# Designing a minibinder against a WG repeat-containing protein

The target is a WG repeat-containing protein from Bacteroidota.

Target sequence: MKKLIFGIIITVLISACSSKKENYLIKYHEGEFDEIGVPSGYLNLKGDTIIPIGKYYYCYTDTIRNFGMVIEKGTGKIIGINNKAEHLFEVAKYDNGPDYVENELFRIIKNKLYGYANKDGEIIIEPKFKCAHPFFMGKAQVSDSCTTKTSNGRKMFLSNSWYYIDSKGNRTEK

Starting binder sequence: MIRERVFVLDDGLYIARVEEKRDDDGDFYYRVRIMDIETEEIREYVVTNPDDLTSDKLLALLEQ

Co-folded model of the target and the binder:
């Protein structure tokens, strides 16, 4: 029945187009680039202030379509927010910035446990690992029994019990 | 335009903003401003070698 297939396709296309532009947040700033992170906030497309200047130490994302990253004031944590300015999760650090996206996934943290989200800010693998490496070639190495040591601004995972997962979070062989 | 980078150092204790600049001769240098998150005090440094823009080297500026 071709009519049902057409209905599904049309519905999906209409929903995708209409929802994306109406909810975008556009970064705005006031003042000079003389301070730590330009004093920035976010407006919606109507020009309403959704995030006032000074709420965050720094705003990584210029246009928040579905997902953006900012530095939380008071803690210095990198956090993910959606286009309604709602807090989603902490973003893991890679070196000195937000985690590296590989295979459309990056590491997130909740309650000191690692999980993974996609570039739209959707949690794909719920936080449950004590340590987690970034994905590489479709696999990530994770551990349920692990300690973390930080030396000279670098985080090191120490564990004798690593295993691999695929991009859906299923345990796999290497 | 990518003329600046923001570093989160020492697991969130410091935020460093590194801004690429040109002097009057057209040579690049880097203005480094490091904020202590607890006090919000900002210290400013100049770095001329881009290879020194690493976590270890930026943290070491605070010990001068």
């Amino acid at each position: 029945m071709k009519k049902l297939i057409f209905g599904i396709i049309i519905t999906v296309l209409i929903s995708a187009c209409s929802s994306k532009k109406e909810n975008y947040l556009i970064k705005y700033h006031e003042g000079e680039f003389d301070e730590i992170g330009v004093p920035s906030g976010y407006l919606n497309l109507k020009g309403d202030t959704i995030i006032p200047i000074g709420k965050y130490y720094y705003c990584y994302t210029d246009t928040i379509r579905n997902f953006g990253m900012v530095i939380e004031k008071g803690t210095g944590k990198i956090i993910g927010i959606n286009n309604k300015a709602e807090h989603l999760f902490e973003v893991a650090k890679y070196d000195n910035g937000p985690d590296y996206v590989e295979n459309e996934l990056f590491r997130i943290i909740k309650n000191k446990l690692y999980g993974y989200a996609n570039k739209d800010g959707e949690i794909i693998i719920e936080p449950k690992f004590k340590c987690a490496h970034p994905f590489f070639m479709g696999k990530a190495q994770v551990s349920d029994s692990c300690t973390t040591k930080t030396s000279n601004g670098r985080k090191m995972f120490l564990s004798n019990s690593w295993y691999y997962i695929d991009s859906k979070g299923n345990r796999t062989e290497k | 335009m990518i003329r600046e980078r923001v570093f989160v150092l020492d697991d969130g204790l410091y935020i460093a903003r590194v801004e690429e600049k040109r002097d009057d001769d057209g040579d690049f240098y880097y203005r480094v401003r490091i904020m202590d998150i607890e006090t919000e005090e900002i210290r400013e440094y100049v770095v001329t070698n881009p290879d020194d823009l690493t976590s270890d080297k930026l943290l070491a500026l605070l010990e001068q």

All structures here are predicted, and every outcome rests on interface scores computed from them rather than on measurement.

Design 1. The binder swaps F7P, L9F, R33F and I37A are together expected to hurt, so the starting sequence remains the baseline. Neither version docks reliably, which leaves no contacts to explain the result. On general grounds P7 is a suspect: it sits in the binder's first strand, and proline lacks the backbone NH that strands use to pair.

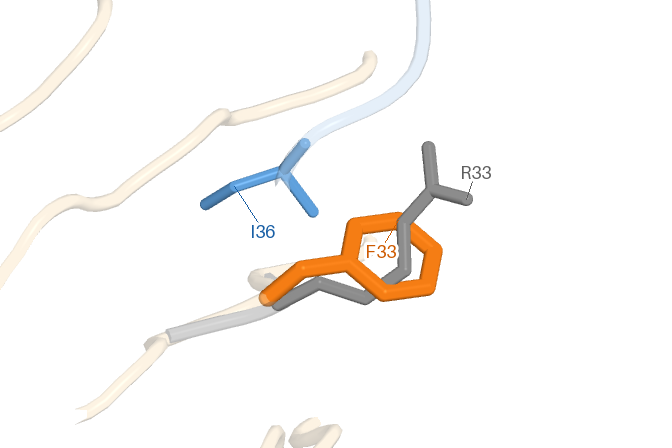
R33F is shown near target I36 with the old binder laid onto the new pose, the old side chain in gray, the new one in orange and the target in blue. Here and below, any dashes link polar atoms that lie close in one sampled model; some don't hold up in repeat predictions, and the text doesn't count them.

Design 2. L59I, in the binder's helix, leaves the score about the same and is not kept. The swap moves a branch point within a hydrophobic side chain without changing its size, and the binder still has no dependable position on the target.

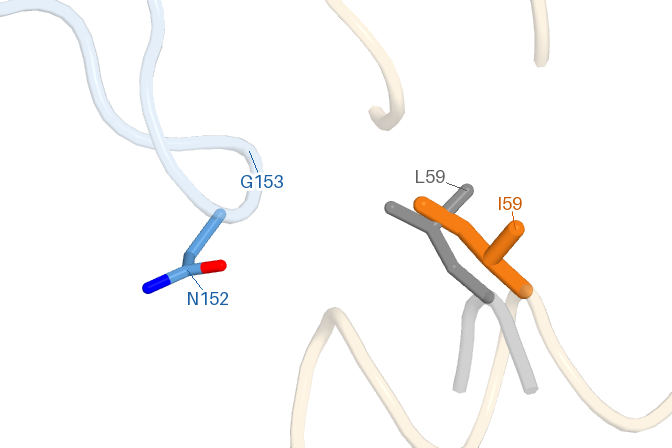
L59I is shown with target N152 and G153.

Design 3. L9I, in the first strand, is expected to make little difference, and the baseline stands. Isoleucine generally suits strands, but suiting the fold does not create an interface, and the docking remains uncertain.

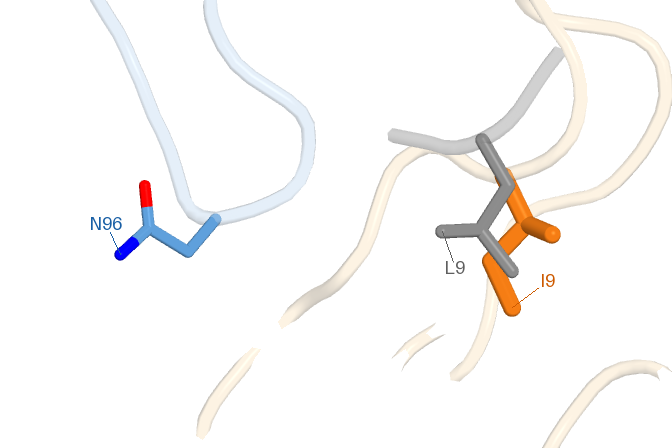
L9I appears beside target N96.

Design 4. Combining V6S, R33Y and D56E gives a design that is inferior by the score and is dropped. The first strand loses a hydrophobic side chain, the third trades a positive charge for a ring, and the helix gets a longer acid. Without a trustworthy pose on either side, the decline cannot be traced to a contact.

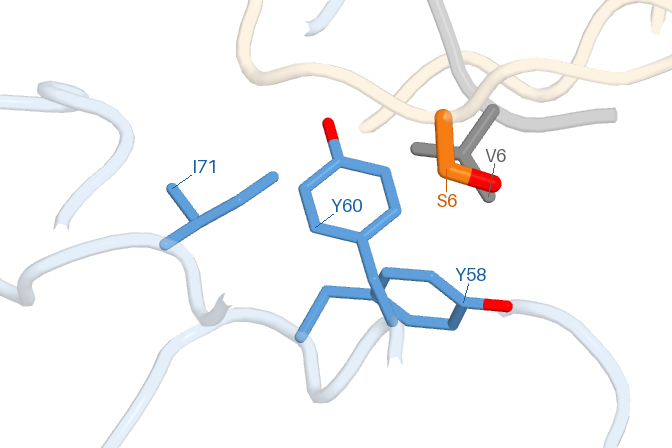
V6S is shown with target Y58, Y60 and I71.

Design 5. With V8T, in the first strand, the score is essentially unchanged, so valine stays. The model does now place the binder, with its T8 against target I78 and K93. Threonine has roughly valine's shape with a hydroxyl replacing one methyl, but these contacts bring no predicted advantage.

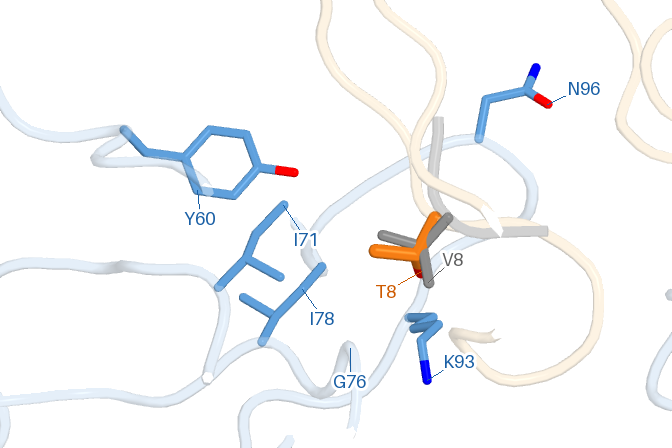
V8T is shown among target residues including I78, K93 and N96.

Design 6. F7M is expected to help greatly, and it becomes the baseline. Where the starting binder had no settled placement, this one docks with M7, in its first strand, against target N96. The swap stands alone and so earns the credit. Flexible methionine may settle against this target loop more readily than a rigid ring does, at least in the present sequence.

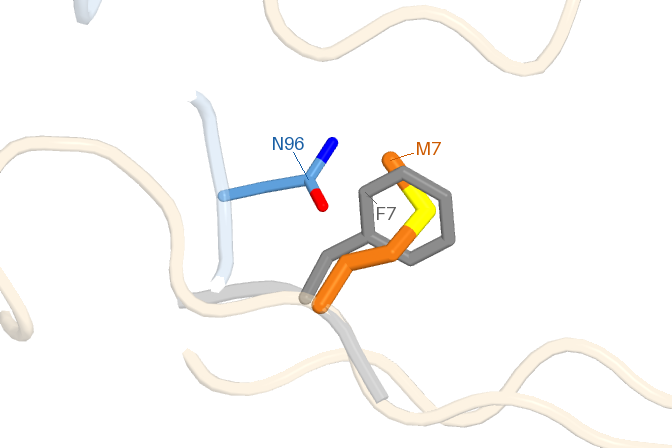
F7M appears next to target N96.

Design 7. V6L, D11Y and G12Q prove far inferior by the score and are discarded. In the baseline, binder V6 rests on target Y58, binder D11 forms salt bridges from its loop to target K93 and K155, and binder G12 grazes target T75, G76 and K93. The variant no longer docks reliably. Removing the acid that pairs with the lysines is a plausible cause, though added bulk at either other position could contribute.

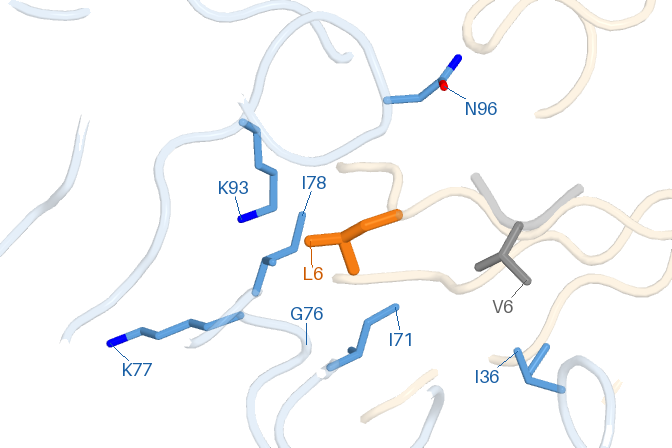
V6L is shown with target residues including I36, I71 and I78, with the variant laid onto the earlier design's pose.

Design 8. The set M35L, I37V and E38A scores level with the baseline and is not adopted. In the binder's third strand, L35 lies against target I36 and Y57 just as methionine did. In the following loop, V37 retains isoleucine's contacts with target Y57 and T75 and adds G74, while binder position 38 makes no lasting contact in either form. This patch seems to tolerate modest exchanges among hydrophobic side chains.

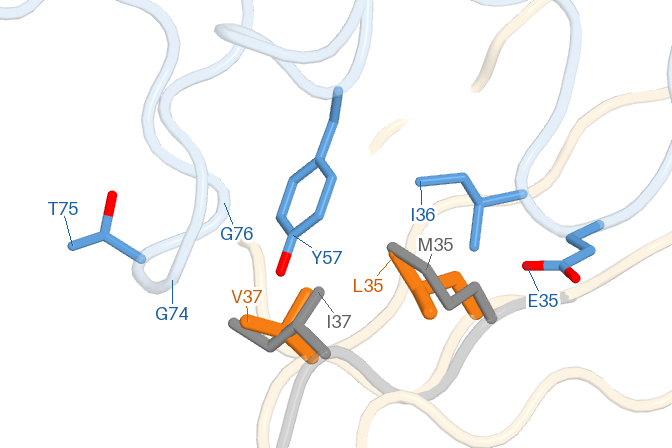
I37V and M35L are shown with target residues including I36, Y57, G74 and T75.

Design 9. Together, E4V, A16E and I37Y are expected to hurt badly, and none is kept. Beforehand, binder E4 has no steady partner, A16 brushes target I36, and binder I37 sits on target Y57 and T75. Afterward the placement is uncertain. A charge beside hydrophobic target I36 may be costly, as may a large ring at binder position 37, but the effects cannot be separated.

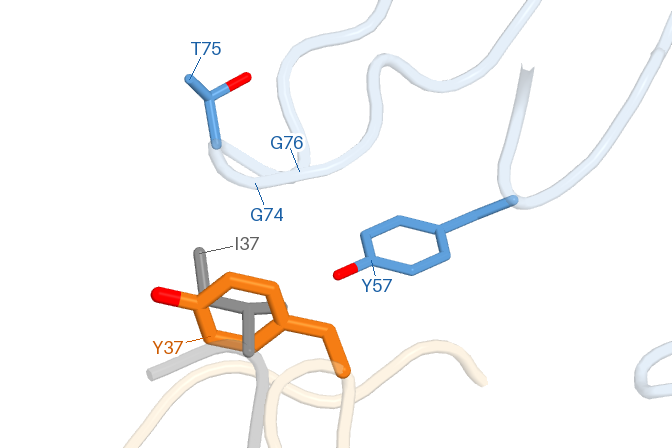
I37Y is shown with target Y57, G74, T75 and G76.

Design 10. G12N alone is inferior by the score, so the baseline keeps glycine. In place of glycine's glancing contacts, binder N12 lies against target G76 and hydrogen bonds to target K93 and the T75 backbone. The binder's first strand also gains hydrogen bonds to target Y60, D95 and N96. However, binder D11 loses its salt bridge to target K93, binder I37 leaves target T75, and binder S55 loses its hydrogen bond to target N96. The exchange appears unfavorable here, a reminder to read new bonds alongside lost ones.

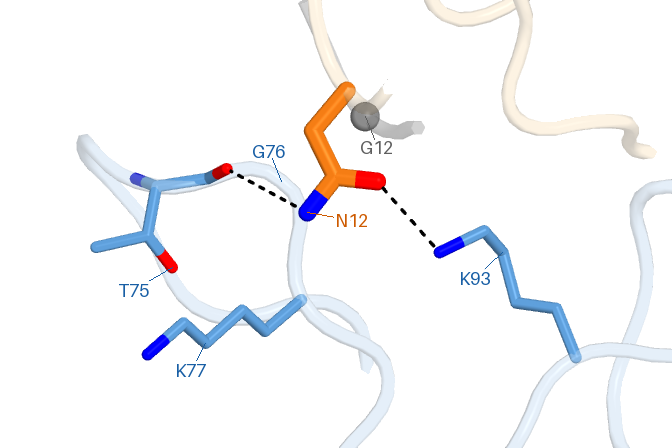
G12N is shown with target T75, G76, K77 and K93.

Design 11. The charge reversal E4K, in the first strand, is expected to hurt and is set aside. Glutamate had no steady contact, whereas lysine forms a salt bridge with target D34, and binder R33 gains another with target E35. Positive charges look well matched to this acidic loop, so the contacts do not explain the decline.

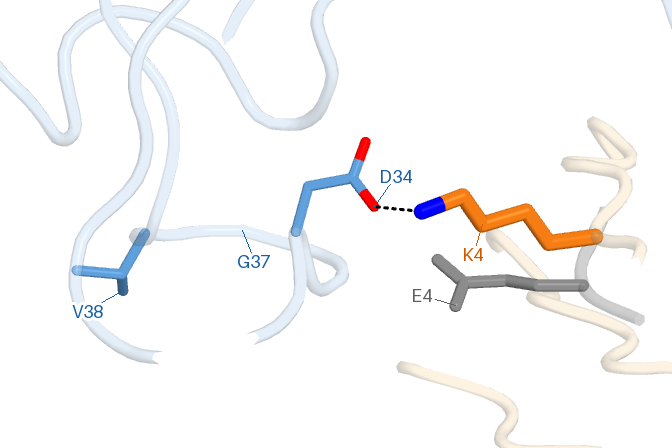
E4K appears with target D34, G37 and V38.

Design 12. V6G, D11W and R17I yield a far inferior design by the score, and the baseline holds. Reliable docking disappears, along with the packing of binder V6 on target Y58, the salt bridges from binder D11 to target K93 and K155, and the light touch of binder R17 on target I36, G37 and V38. As in design 7, positions 6 and 11 change together, suggesting that at least one matters without showing which.

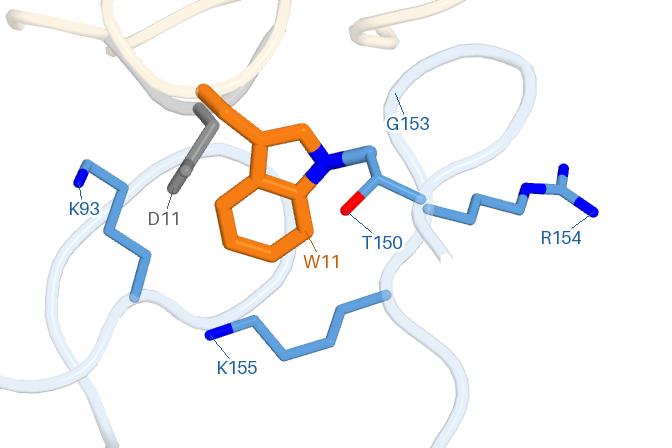
D11W is shown with target residues including K93, R154 and K155.

Design 13. R33F, I37Y, E40Y and S55N are collectively expected to hurt and are not carried forward. Binder F33 only skims target I36, while binder Y37 rests on target Y57 and bonds to its backbone. Binder Y40, in the fourth strand, loses glutamate's hydrogen bond to that tyrosine, and binder N55 meets target G153 instead of bonding to N96. The pose shifts, bringing the first strand onto target Y60 and I71 but separating binder D11 from target K93 and binder M35 from target Y57. Disturbance around Y57 may contribute, though no swap is isolated.

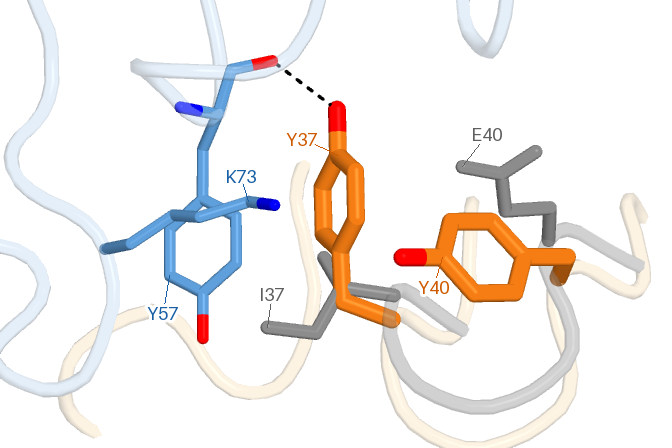
I37Y and E40Y are shown with target Y57 and K73, with the old binder laid onto the new pose.

Design 14. E4K, M35F and I37V are superior by the score, and all three join M7 in the baseline. Binder F35 lies on target G37 rather than I36 and Y57, binder V37 keeps target Y57 but not T75, and binder K4 has no steady partner. As the pose shifts, binder V6 gains packing and a backbone hydrogen bond with target Y60, and binder V8 reaches target I71. The links from binder D11 to target K93 and binder S55 to target N96 are lost. Since E4K alone hurt and I37V belonged to a neutral set, it is tempting to credit the ring lying over a glycine, but F35 has not been tested alone.

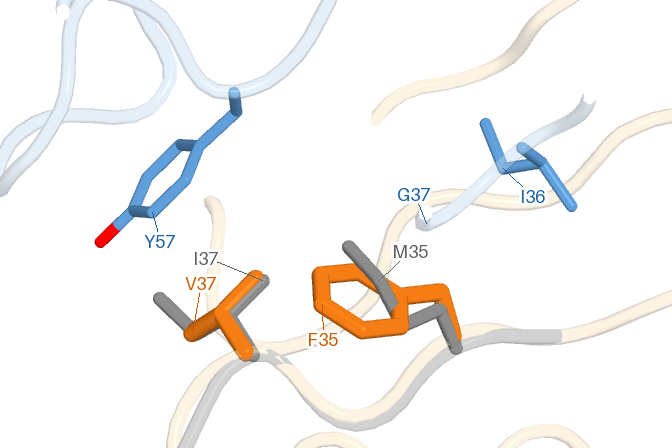
I37V and M35F are shown with target I36, G37 and Y57, with the old binder laid onto the new pose.

Design 15. Adding G12N, E19Q and T54P is expected to hurt severely, so the baseline is unchanged. Binder N12 meets target G76 and bonds to K93, and binder Q19 gains a hydrogen bond to target D34. Binder P54 loses threonine's faint contact with target R154. Elsewhere, binder F35 moves from target G37 to Y57, and binder V8 loses its packing on target G76 and its backbone bond to target N96. Those losses, or strain from proline in the loop before the binder's helix, could underlie the drop.

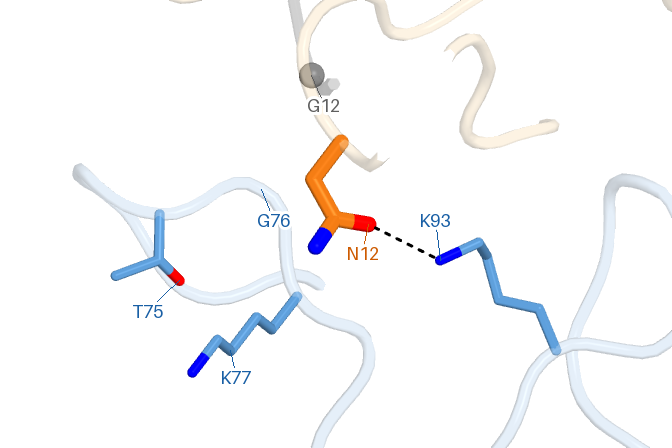
G12N appears beside target T75, G76, K77 and K93.

Design 16. R5K, G12N, R17F and E19Q are expected to help, and all four enter the baseline. In the binder's second strand, R17 had bonded to the target D34 backbone and lain along E35 and I36. Its replacement F17 covers target I36, G37 and Y58, a surface suited to an aromatic ring. Binder Q19 now rests on target I36 and bonds to the D34 and I36 backbones, while binder N12 meets target G76 and K77 and bonds to K93. Binder K5 trades arginine's contacts with target Y94, G97 and Y100 for a salt bridge to D95. The pose shifts, taking the first strand off target Y60 and I71 and onto D34 and I36. Both G12N and E19Q were in design 15, so their value appears to depend on the accompanying swaps.

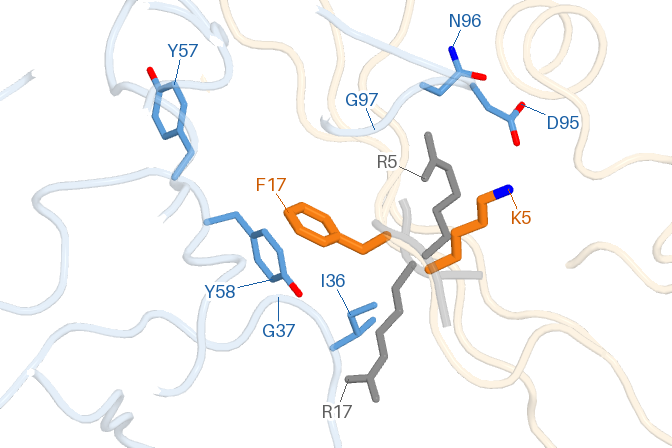
R17F and R5K are shown with target residues including I36, G37, Y58 and D95.

Design 17. With D10N, F17Q and K21R, the design is far inferior by the score and is rejected. Binder Q17 touches target E35 and I36 and bonds to the I36 backbone, but gives up the ring's packing on G37 and Y58. Binder R21 loses lysine's salt bridge to target E35, and binder N10 loses a slight contact with target G153. The pose moves, returning binder V6 to target Y60 while breaking the bridge from binder D11 to target K155. Lost aromatic packing and charge pairing are both plausible causes.

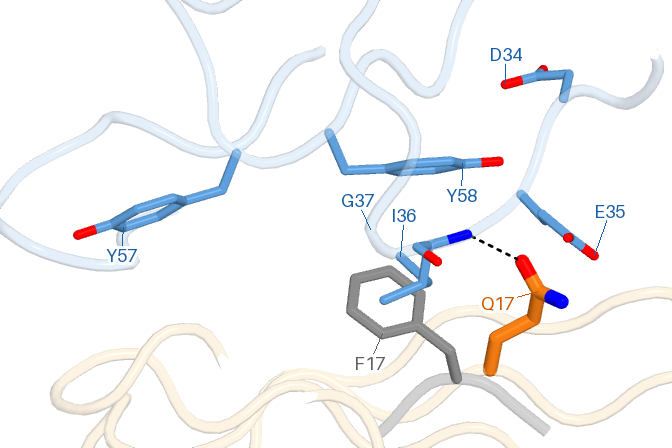
F17Q is shown with target residues including E35, I36, G37 and Y58.

Design 18. M7F, N12G, Q19E and V37I, all returns to starting residues, are expected neither to help nor to hurt, and the baseline stays. Binder F7 still meets target N96, binder E19 still holds target I36, and binder I37 still lies on target Y57 and T75. Binder G12 loses asparagine's bond to target K93, but binder D11 gains a salt bridge there, perhaps compensating. Binder E40 lets go of target Y57. The large benefit of methionine in design 6 thus seems to depend on context, since this more developed interface accommodates phenylalanine.

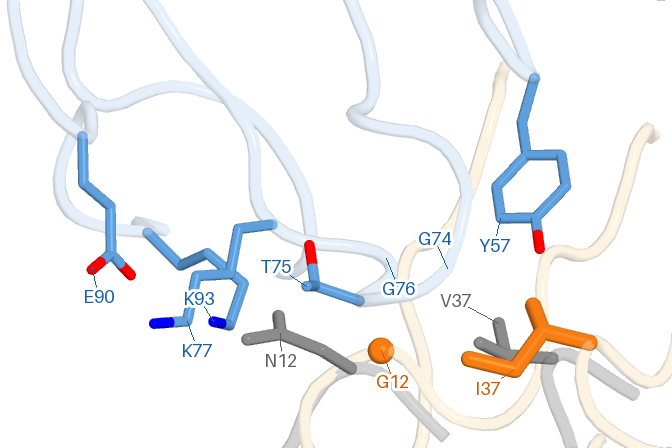
V37I and N12G are shown with target residues including Y57, T75, G76 and K93.

Design 19. V18I, E20R and P50E come out superior by the score and are kept. Binder I18, in the second strand, only brushes target I36, as valine did. Binder positions 20 and 50 have no steady target contact before or after. The contacts do not account for the gain, which might instead arise within the binder's own fold.

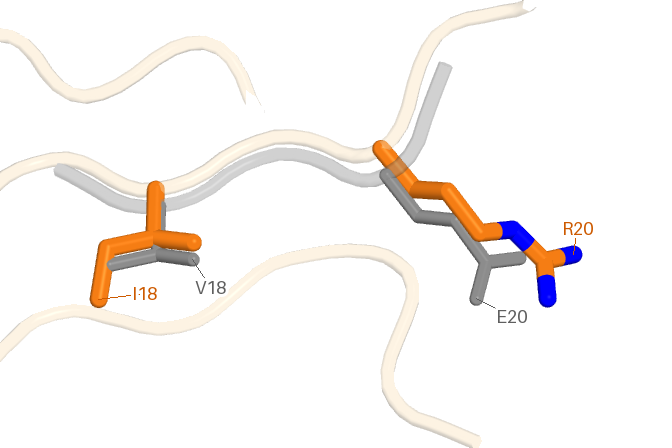
V18I and E20R are shown with no target residue close enough to be drawn.

Design 19 is the best overall, far superior to the start by the score and with a confidently predicted interface. It carries E4K, R5K, F7M, G12N, R17F, V18I, E19Q, E20R, M35F, I37V and P50E.

Final binder sequence: MIRKKVMVLDDNLYIAFIQRKRDDDGDFYYRVRIFDVETEEIREYVVTNEDDLTSDKLLALLEQ

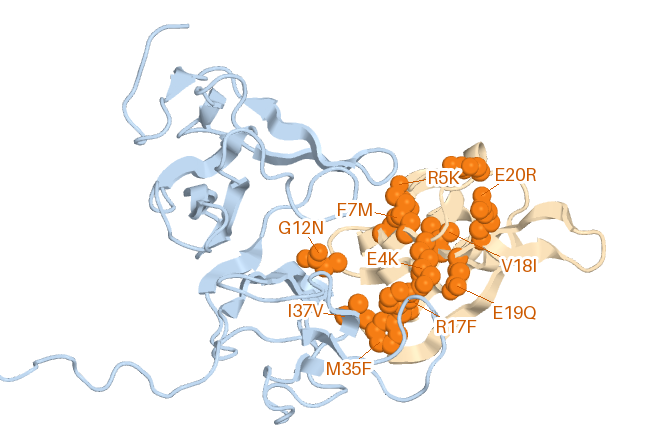
The whole final complex is shown with the target in pale blue, the binder in pale orange and the side chains that differ from the start as orange spheres.

The predictions favor a binder whose strands present a hydrophobic face to target I36, Y57 and Y58. An aromatic ring at binder position 17 spans target I36, G37 and Y58, with compact binder V6 sharing that patch. Hydrophobic side chains at binder positions 15, 35 and 37 gather around target Y57, where binder E40 adds a hydrogen bond. Binder V8 rests on target I78 and K93 and pairs its backbone with target N96. Binder position 7 also meets N96, with methionine favored in the starting sequence and phenylalanine tolerated in a later combination.

Around that face, the predictions favor complementary polar groups. Binder K4 pairs with target D34, binder K21 and R31 pair with target E35, and the amide of binder Q19 bonds to the same loop's backbone. An acid at binder position 11 meets target K155, while binder N12 bonds to target K93. K4 and N12 are favored only in combination, as each scored worse when introduced alone.

The predictions disfavor the combinations that replace binder V6 and D11 together, remove F17 along with K21, put tyrosine at 37 or glutamate at 16, or introduce proline at 7 or 54. Each of these warnings comes from grouped swaps, so none isolates a single residue. They also give no assured reward for an extra hydrogen bond or salt bridge, which is best judged alongside the packing and charge pairs across the rest of the interface.